Changing a minibinder against a putative beta-ketothiolase subunit

The target was the putative beta-ketothiolase beta subunit from Nitrososphaerota, or possibly one domain of it.

Target sequence: MGRCMMMSISREEFVAKLKEGKVLLYRCRRCNNLQLATIVFCRKCNSDEFEVVEEKGEGKVVTFTILYVPPEGYEKYAPYGWAVVRLDSGVNISGFIDVKSAKDLPLNSRVKIVDYDGRGIVLKAEDNTSNSNSSSNSK

Starting binder sequence: SDDFADDENYRAMYEALFGDGEGADLFDQLGVSDEERERFKKATASNPKAFAEMPAWLQENQLR

The predicted pose of the binder on its target:
Amino acid sequence: MGRCMMMSISREEFVAKLKEGKVLLYRCRRCNNLQLATIVFCRKCNSDEFEVVEEKGEGKVVTFTILYVPPEGYEKYAPYGWAVVRLDSGVNISGFIDVKSAKDLPLNSRVKIVDYDGRGIVLKAEDNTSNSNSSSNSK
Amino acid sequence: SDDFADDENYRAMYEALFGDGEGADLFDQLGVSDEERERFKKATASNPKAFAEMPAWLQENQLR
Repeated sequence: MGRCMMMSISREEFVAKLKEGKVLLYRCRRCNNLQLATIVFCRKCNSDEFEVVEEKGEGKVVTFTILYVPPEGYEKYAPYGWAVVRLDSGVNISGFIDVKSAKDLPLNSRVKIVDYDGRGIVLKAEDNTSNSNSSSNSK
Repeated sequence: SDDFADDENYRAMYEALFGDGEGADLFDQLGVSDEERERFKKATASNPKAFAEMPAWLQENQLR
């Protein structure tokens, strides 16, 4: 389906995918730059020819801070983390993560997108190995 | 209050955003010009309130 323009990803569709833990990206056909699908001209070469790519919202924390004094209206979330994450695709995003102190989220920790709320993109640290306590039938 | 008691974390974020690194890539992705970055850098260096608003500004600009 040759559609390299017009039908921009809506903010609504982008947010819906974030809530599923996914990120919609545009891959520039001219220079292969990847960017968020909310930006309709290539930030590197200004082309408008893209492929839509859907990626898991997973990556590594590249910087992190704790917000102890939040903006007005967000007091119930404090303290919470703000992080810059490099997604596995190489695209950087910023988001928020519910950790109580910096030691709970070492640099280069793996995180994933789990929601979008009033603050924005919500992140959670990935577990190491087991996803749950349940085996096939142990109780 | 405007307490920078945890300046270590604050400085790390400031350097990531305004230094040579991953923050520069984030600003590039959002289409923030070098002039705009310098203005943000100057405004936030002397105004902790303006800096505390950067996370919300970035969320808005990621979604347009």

Every structure and every effect on binding described here was predicted by computation, not measured.

The first candidate, M13->F/E22->Y, came out level with the starting design in the prediction and was not kept. In the binder's first helix, M13 had rested against target T65 and W82, whereas phenylalanine met target T63, F64, T65 and V84. In the second helix, tyrosine lay against target V62 and R86 but lacked glutamate's salt bridge to R86. Gains and losses may have cancelled.

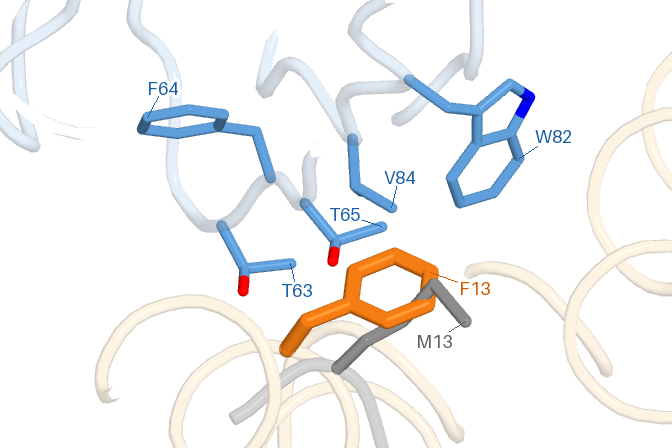
M13->F beside target T63, F64, T65, W82 and V84, with the old side chain in gray, the new one in orange and target residues in blue. Dashes in these pictures mark polar contacts in a single prediction; only those that persist from model to model count as bonds in the text.

L17->Y, in the first helix, underperformed the starting design in silico. Leucine had touched target W82, and with tyrosine the binder could not be placed reliably. A larger, more polar ring may have fitted poorly there.

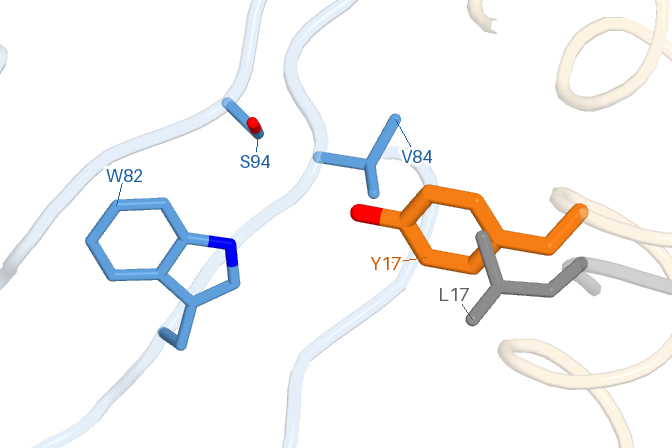
L17->Y with target W82, V84 and S94.

With S46->N/P55->L, predicted affinity increased, and this became the best design so far. Binder position 46, in a loop, made no lasting target contact before or after. In the fourth helix, proline had lain against target W82 and F96, while leucine lay against L67 and W82. Binder Q59 traded hydrogen bonds with target S94 and I121 for one with W82, and binder E60 gained a salt bridge to target R119. Leucine, with its longer nonpolar reach, was the likelier contributor, although it was not tested alone.

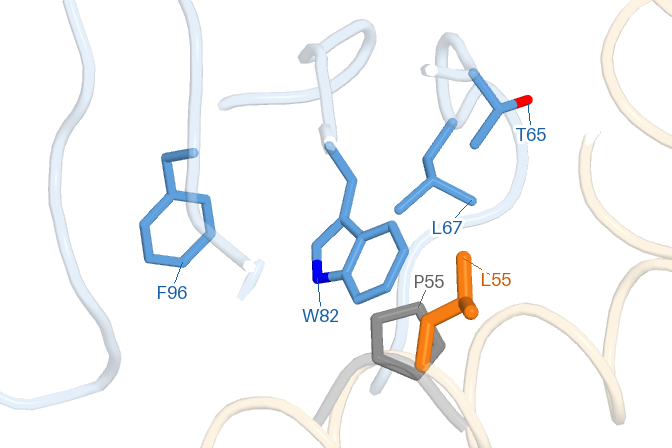
P55->L among target T65, L67, W82 and F96.

L63->K came out far behind the best design so far in the prediction. This fourth-helix leucine had nestled against target F14, L18 and Y116, and the lysine variant had no trustworthy bound arrangement. The probable reason was the cost of putting a charge into a hydrophobic patch.

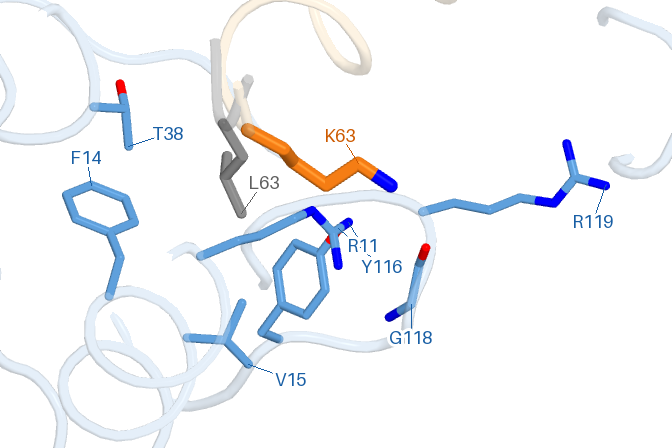
L63->K, overlaid on the earlier design's pose, near target R11, F14, V15 and Y116.

D25->N/L26->M, both in the second helix, left predicted affinity about the same and was set aside. Binder position 25 only grazed target N92 in either form. Methionine preserved leucine's contacts with target N92 and I93 and added V84, but the extra contact brought no evident advantage.

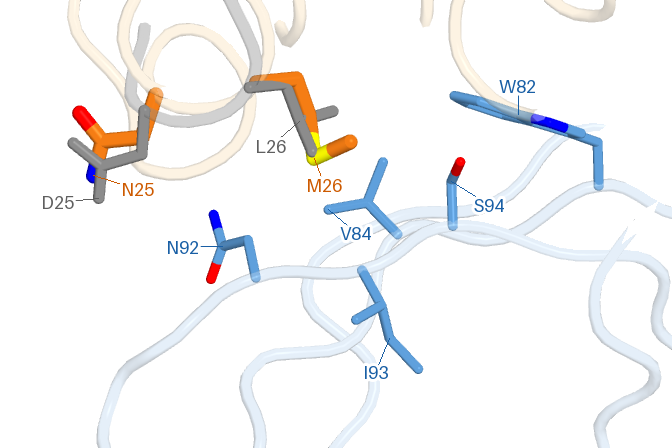
D25->N/L26->M with target W82, V84, N92, I93 and S94.

The candidate M13->E/Q59->M was inferior by the score. Binder M13 had spread across target T63, F64, T65, W82 and V84, while binder Q59 had hydrogen-bonded to target W82 and the backbone of R119. The variant's position on the target was uncertain. Burying a glutamate in place of methionine was a plausible penalty, but the two changes could not be separated.

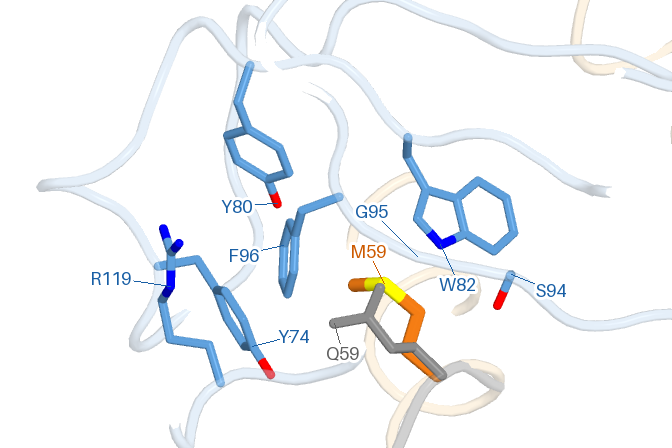
Q59->M near target W82, S94, G95, F96 and R119.

For D28->A/L55->P, predicted affinity decreased. Binder position 28, in the second helix, only brushed target R43 either way. The restored proline touched target L67, W82 and F96, but the binder lost the hydrogen bond from Q59 to target W82 and the salt bridge from E60 to target R119. Despite the accompanying change, this reversal strengthened the case for leucine at 55, which stayed.

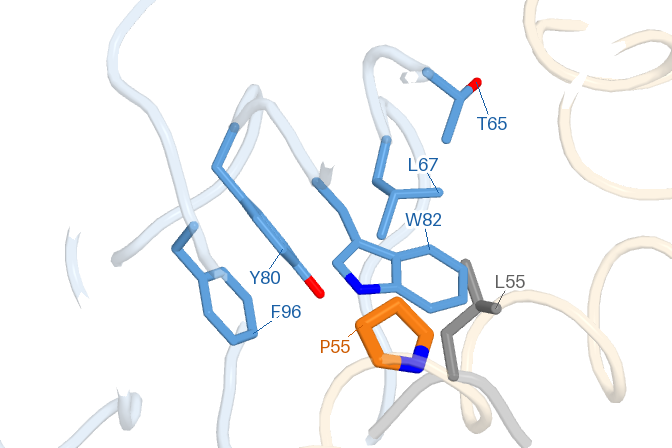
L55->P beside target L67, Y80, W82 and F96.

E22->D performed on a par with the best design so far in silico and was not adopted. The shorter acid kept the contact with target V62, the salt bridge to R86 and the backbone hydrogen bond to N92, suggesting that either length could serve.

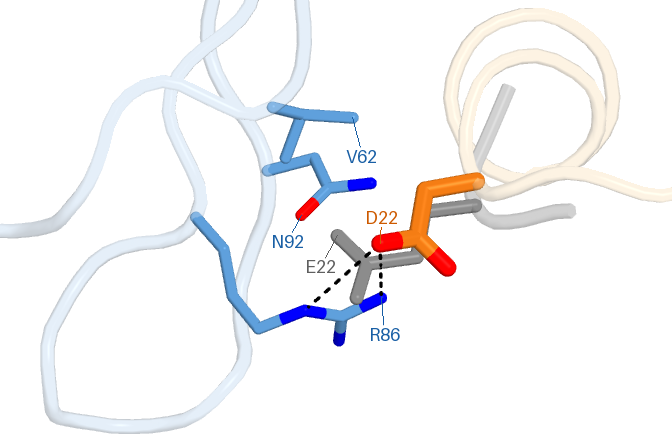
E22->D with target V62, R86 and N92.

At the same position, E22->P made no real difference to predicted affinity, so glutamate remained. Proline still touched target V62 but lost the links to R86 and N92, while binder E53 gained a hydrogen bond to the backbone of target E72. Either the lost links mattered little in this design or something offset them.

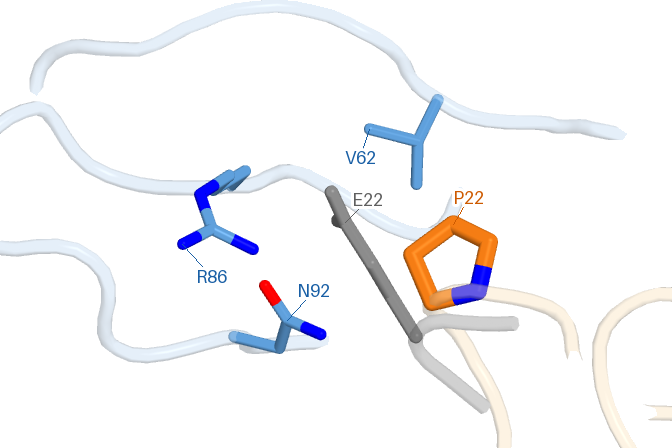
E22->P with target V62, R86 and N92.

N9->P/D25->E was roughly equal by the score and was not carried forward. In the first helix, proline sat against target T65 as asparagine had. The longer acid at binder position 25 reached target R86 to form a salt bridge, but binder Q59 and E60 lost their links to target W82 and R119, respectively, perhaps an even trade.

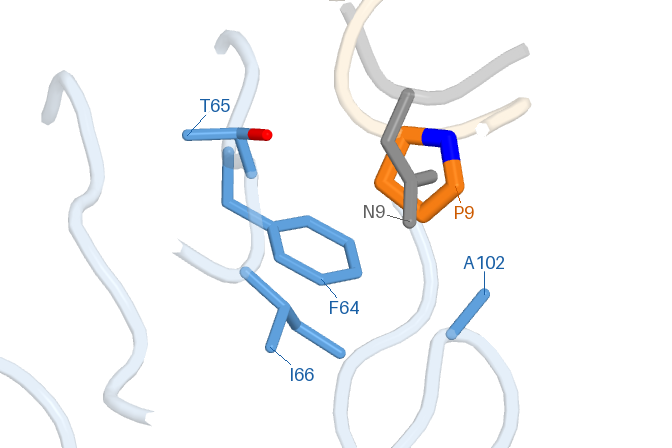
N9->P near target F64, T65, I66 and A102.

M13->I/G31->E came out about even in the prediction, leaving the best design so far in place. Isoleucine retained methionine's contacts apart from target V84, and the glutamate in a binder loop formed a salt bridge with target R43. Exposed ion pairs often add little because water competes for both partners, which may have applied here.

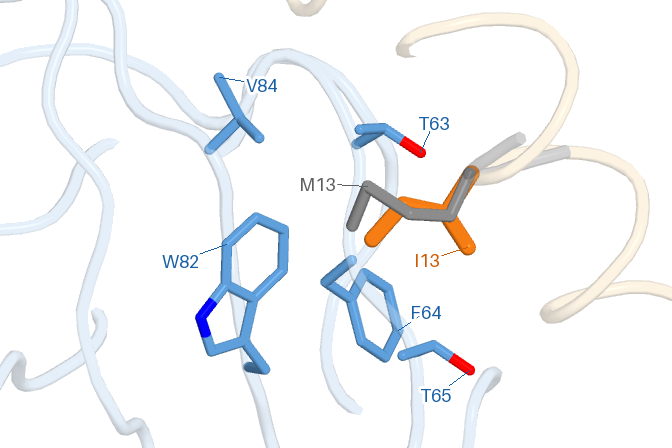
M13->I beside target T63, F64, T65, W82 and V84.

G23->A/E53->A outperformed the best design so far in silico, and both changes were kept. Neither original residue had held a steady target contact. Binder A23, in the second helix, just skimmed target V62, T63, V84 and N92. In the fourth helix, A53 skimmed target P71, and its neighbor A52 settled against that proline. Alanine favors helices much more than glycine does, so a steadier helix may have helped along with closer packing, though neither change could be credited alone.

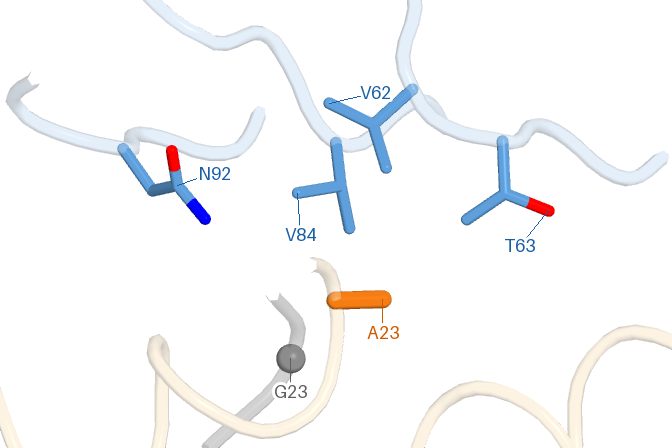
G23->A among target V62, T63, V84 and N92.

A16->S, in the first helix, was superior by the score and was carried forward. Serine rested on target T63 just as alanine had, so its own contacts did not explain the gain. Elsewhere, binder N9 met target F64, binder Y10 made a backbone hydrogen bond to target T65, and binder A23 closed on target V84, while binder L26 left target W82. The binder may have seated itself a little differently.

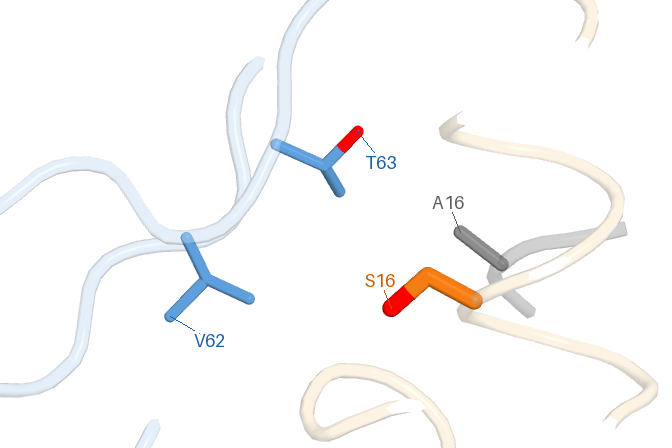
A16->S next to target V62 and T63.

Q59->G came out ahead in the prediction and joined the best design so far. Glutamine had hydrogen-bonded to target S94 and the backbones of G95 and I121, and had pressed against G95, F96 and G120. Glycine only just reached target W82 and S94. Binder E60 regained its salt bridge to target R119, while binder M13 and L58 lost contact with target W82. These contacts did not readily explain the gain. Possibly, fitting glutamine's polar group into the interface had cost more than its hydrogen bonds repaid.

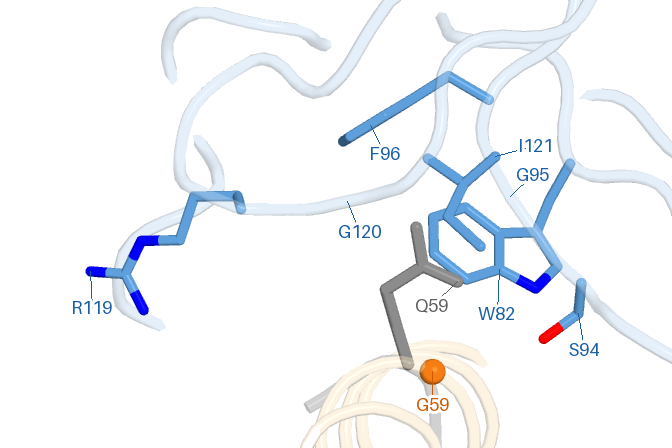
Q59->G with target W82, S94, G95, F96, R119, G120 and I121.

With E22->Q, predicted affinity decreased, and the change was dropped. The neutral amide kept the contact with target V62 and the backbone hydrogen bond to N92 but no longer engaged R86, and binder P48 lost contact with target V69. Since proline had earlier given up the same salt bridge without penalty, charge alone was an incomplete explanation. Its value may have depended on the changes adopted in between.

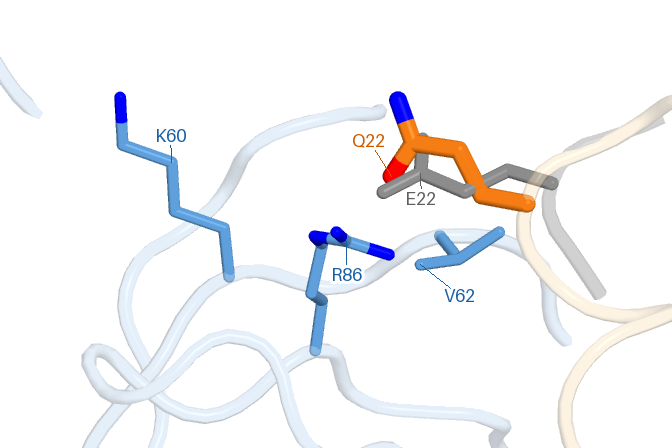
E22->Q near target K60, V62 and R86.

D6->I, in the first helix, roughly matched the best design so far in silico and was not retained. Aspartate had hydrogen-bonded to target Y68 and the backbone of A102, whereas isoleucine found no consistent partner. Those bonds appeared dispensable.

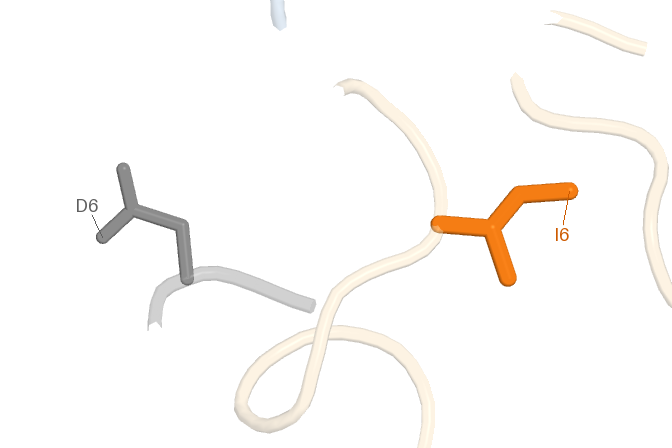
D6->I, with the old binder overlaid on the new pose and no target residue near enough to be drawn.

A23->V/E60->D underperformed in silico and was discarded. Binder A23 had touched target V84, and binder E60 had made a hydrogen bond to target Y74 and a salt bridge to R119. Neither replacement maintained a target contact, and binder E22 and L26 lost links to target N92 and I93, respectively. Branched valine may have disturbed the second helix, aspartate may have been too short, or both.

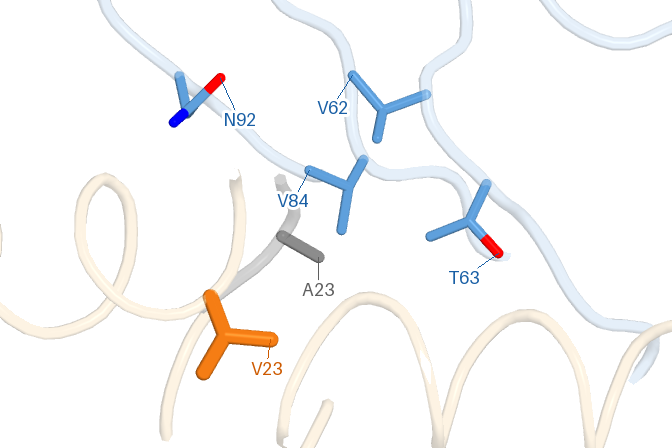
A23->V among target V62, T63, V84 and N92.

The best design overall carried A16->S/G23->A/S46->N/E53->A/P55->L/Q59->G. It came out far ahead of the starting design in the prediction, with a confidently modelled interface.

Final binder sequence: SDDFADDENYRAMYESLFGDGEAADLFDQLGVSDEERERFKKATANNPKAFAAMLAWLGENQLR

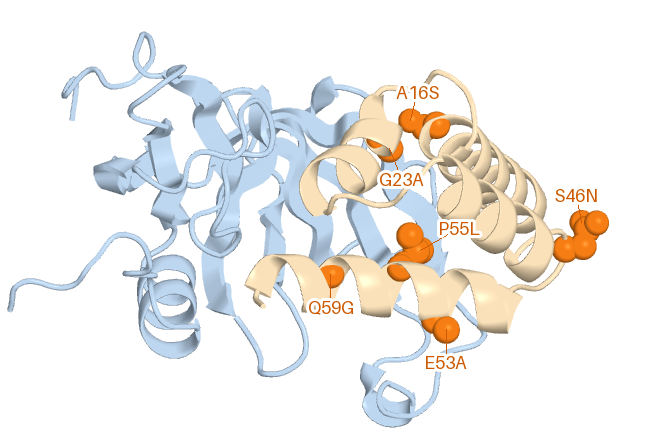
The whole final complex, with the target in pale blue, the binder in pale orange and side chains that differ from the start as orange spheres.

Against this target, the predictions favored nonpolar packing from three binder helices. The clearest preferences were for leucine at binder position 63, against target F14 and Y116, and, less directly, at 55, against target L67 and W82. Binder M13 covered target T63 to T65, and binder L26 covered target V84, N92 and I93, with other hydrophobic residues tolerated at both in paired changes. Small residues were favored at binder positions 16 (serine), 59 (glycine) and probably 23 (alanine). Glutamates at binder positions 22 and 60 suited target R86 and R119, although each salt bridge was sometimes lost without a predicted cost.

The binder changes to avoid, by the predictions, were lysine at 63, tyrosine at 17 and, in the final design, glutamine at 22. Glutamate at 13, valine at 23, proline at 55, methionine at 59 and aspartate at 60 were also suspect, though each was judged only alongside another change. Candidates that added a salt bridge from binder position 25 or 31 brought no predicted gain.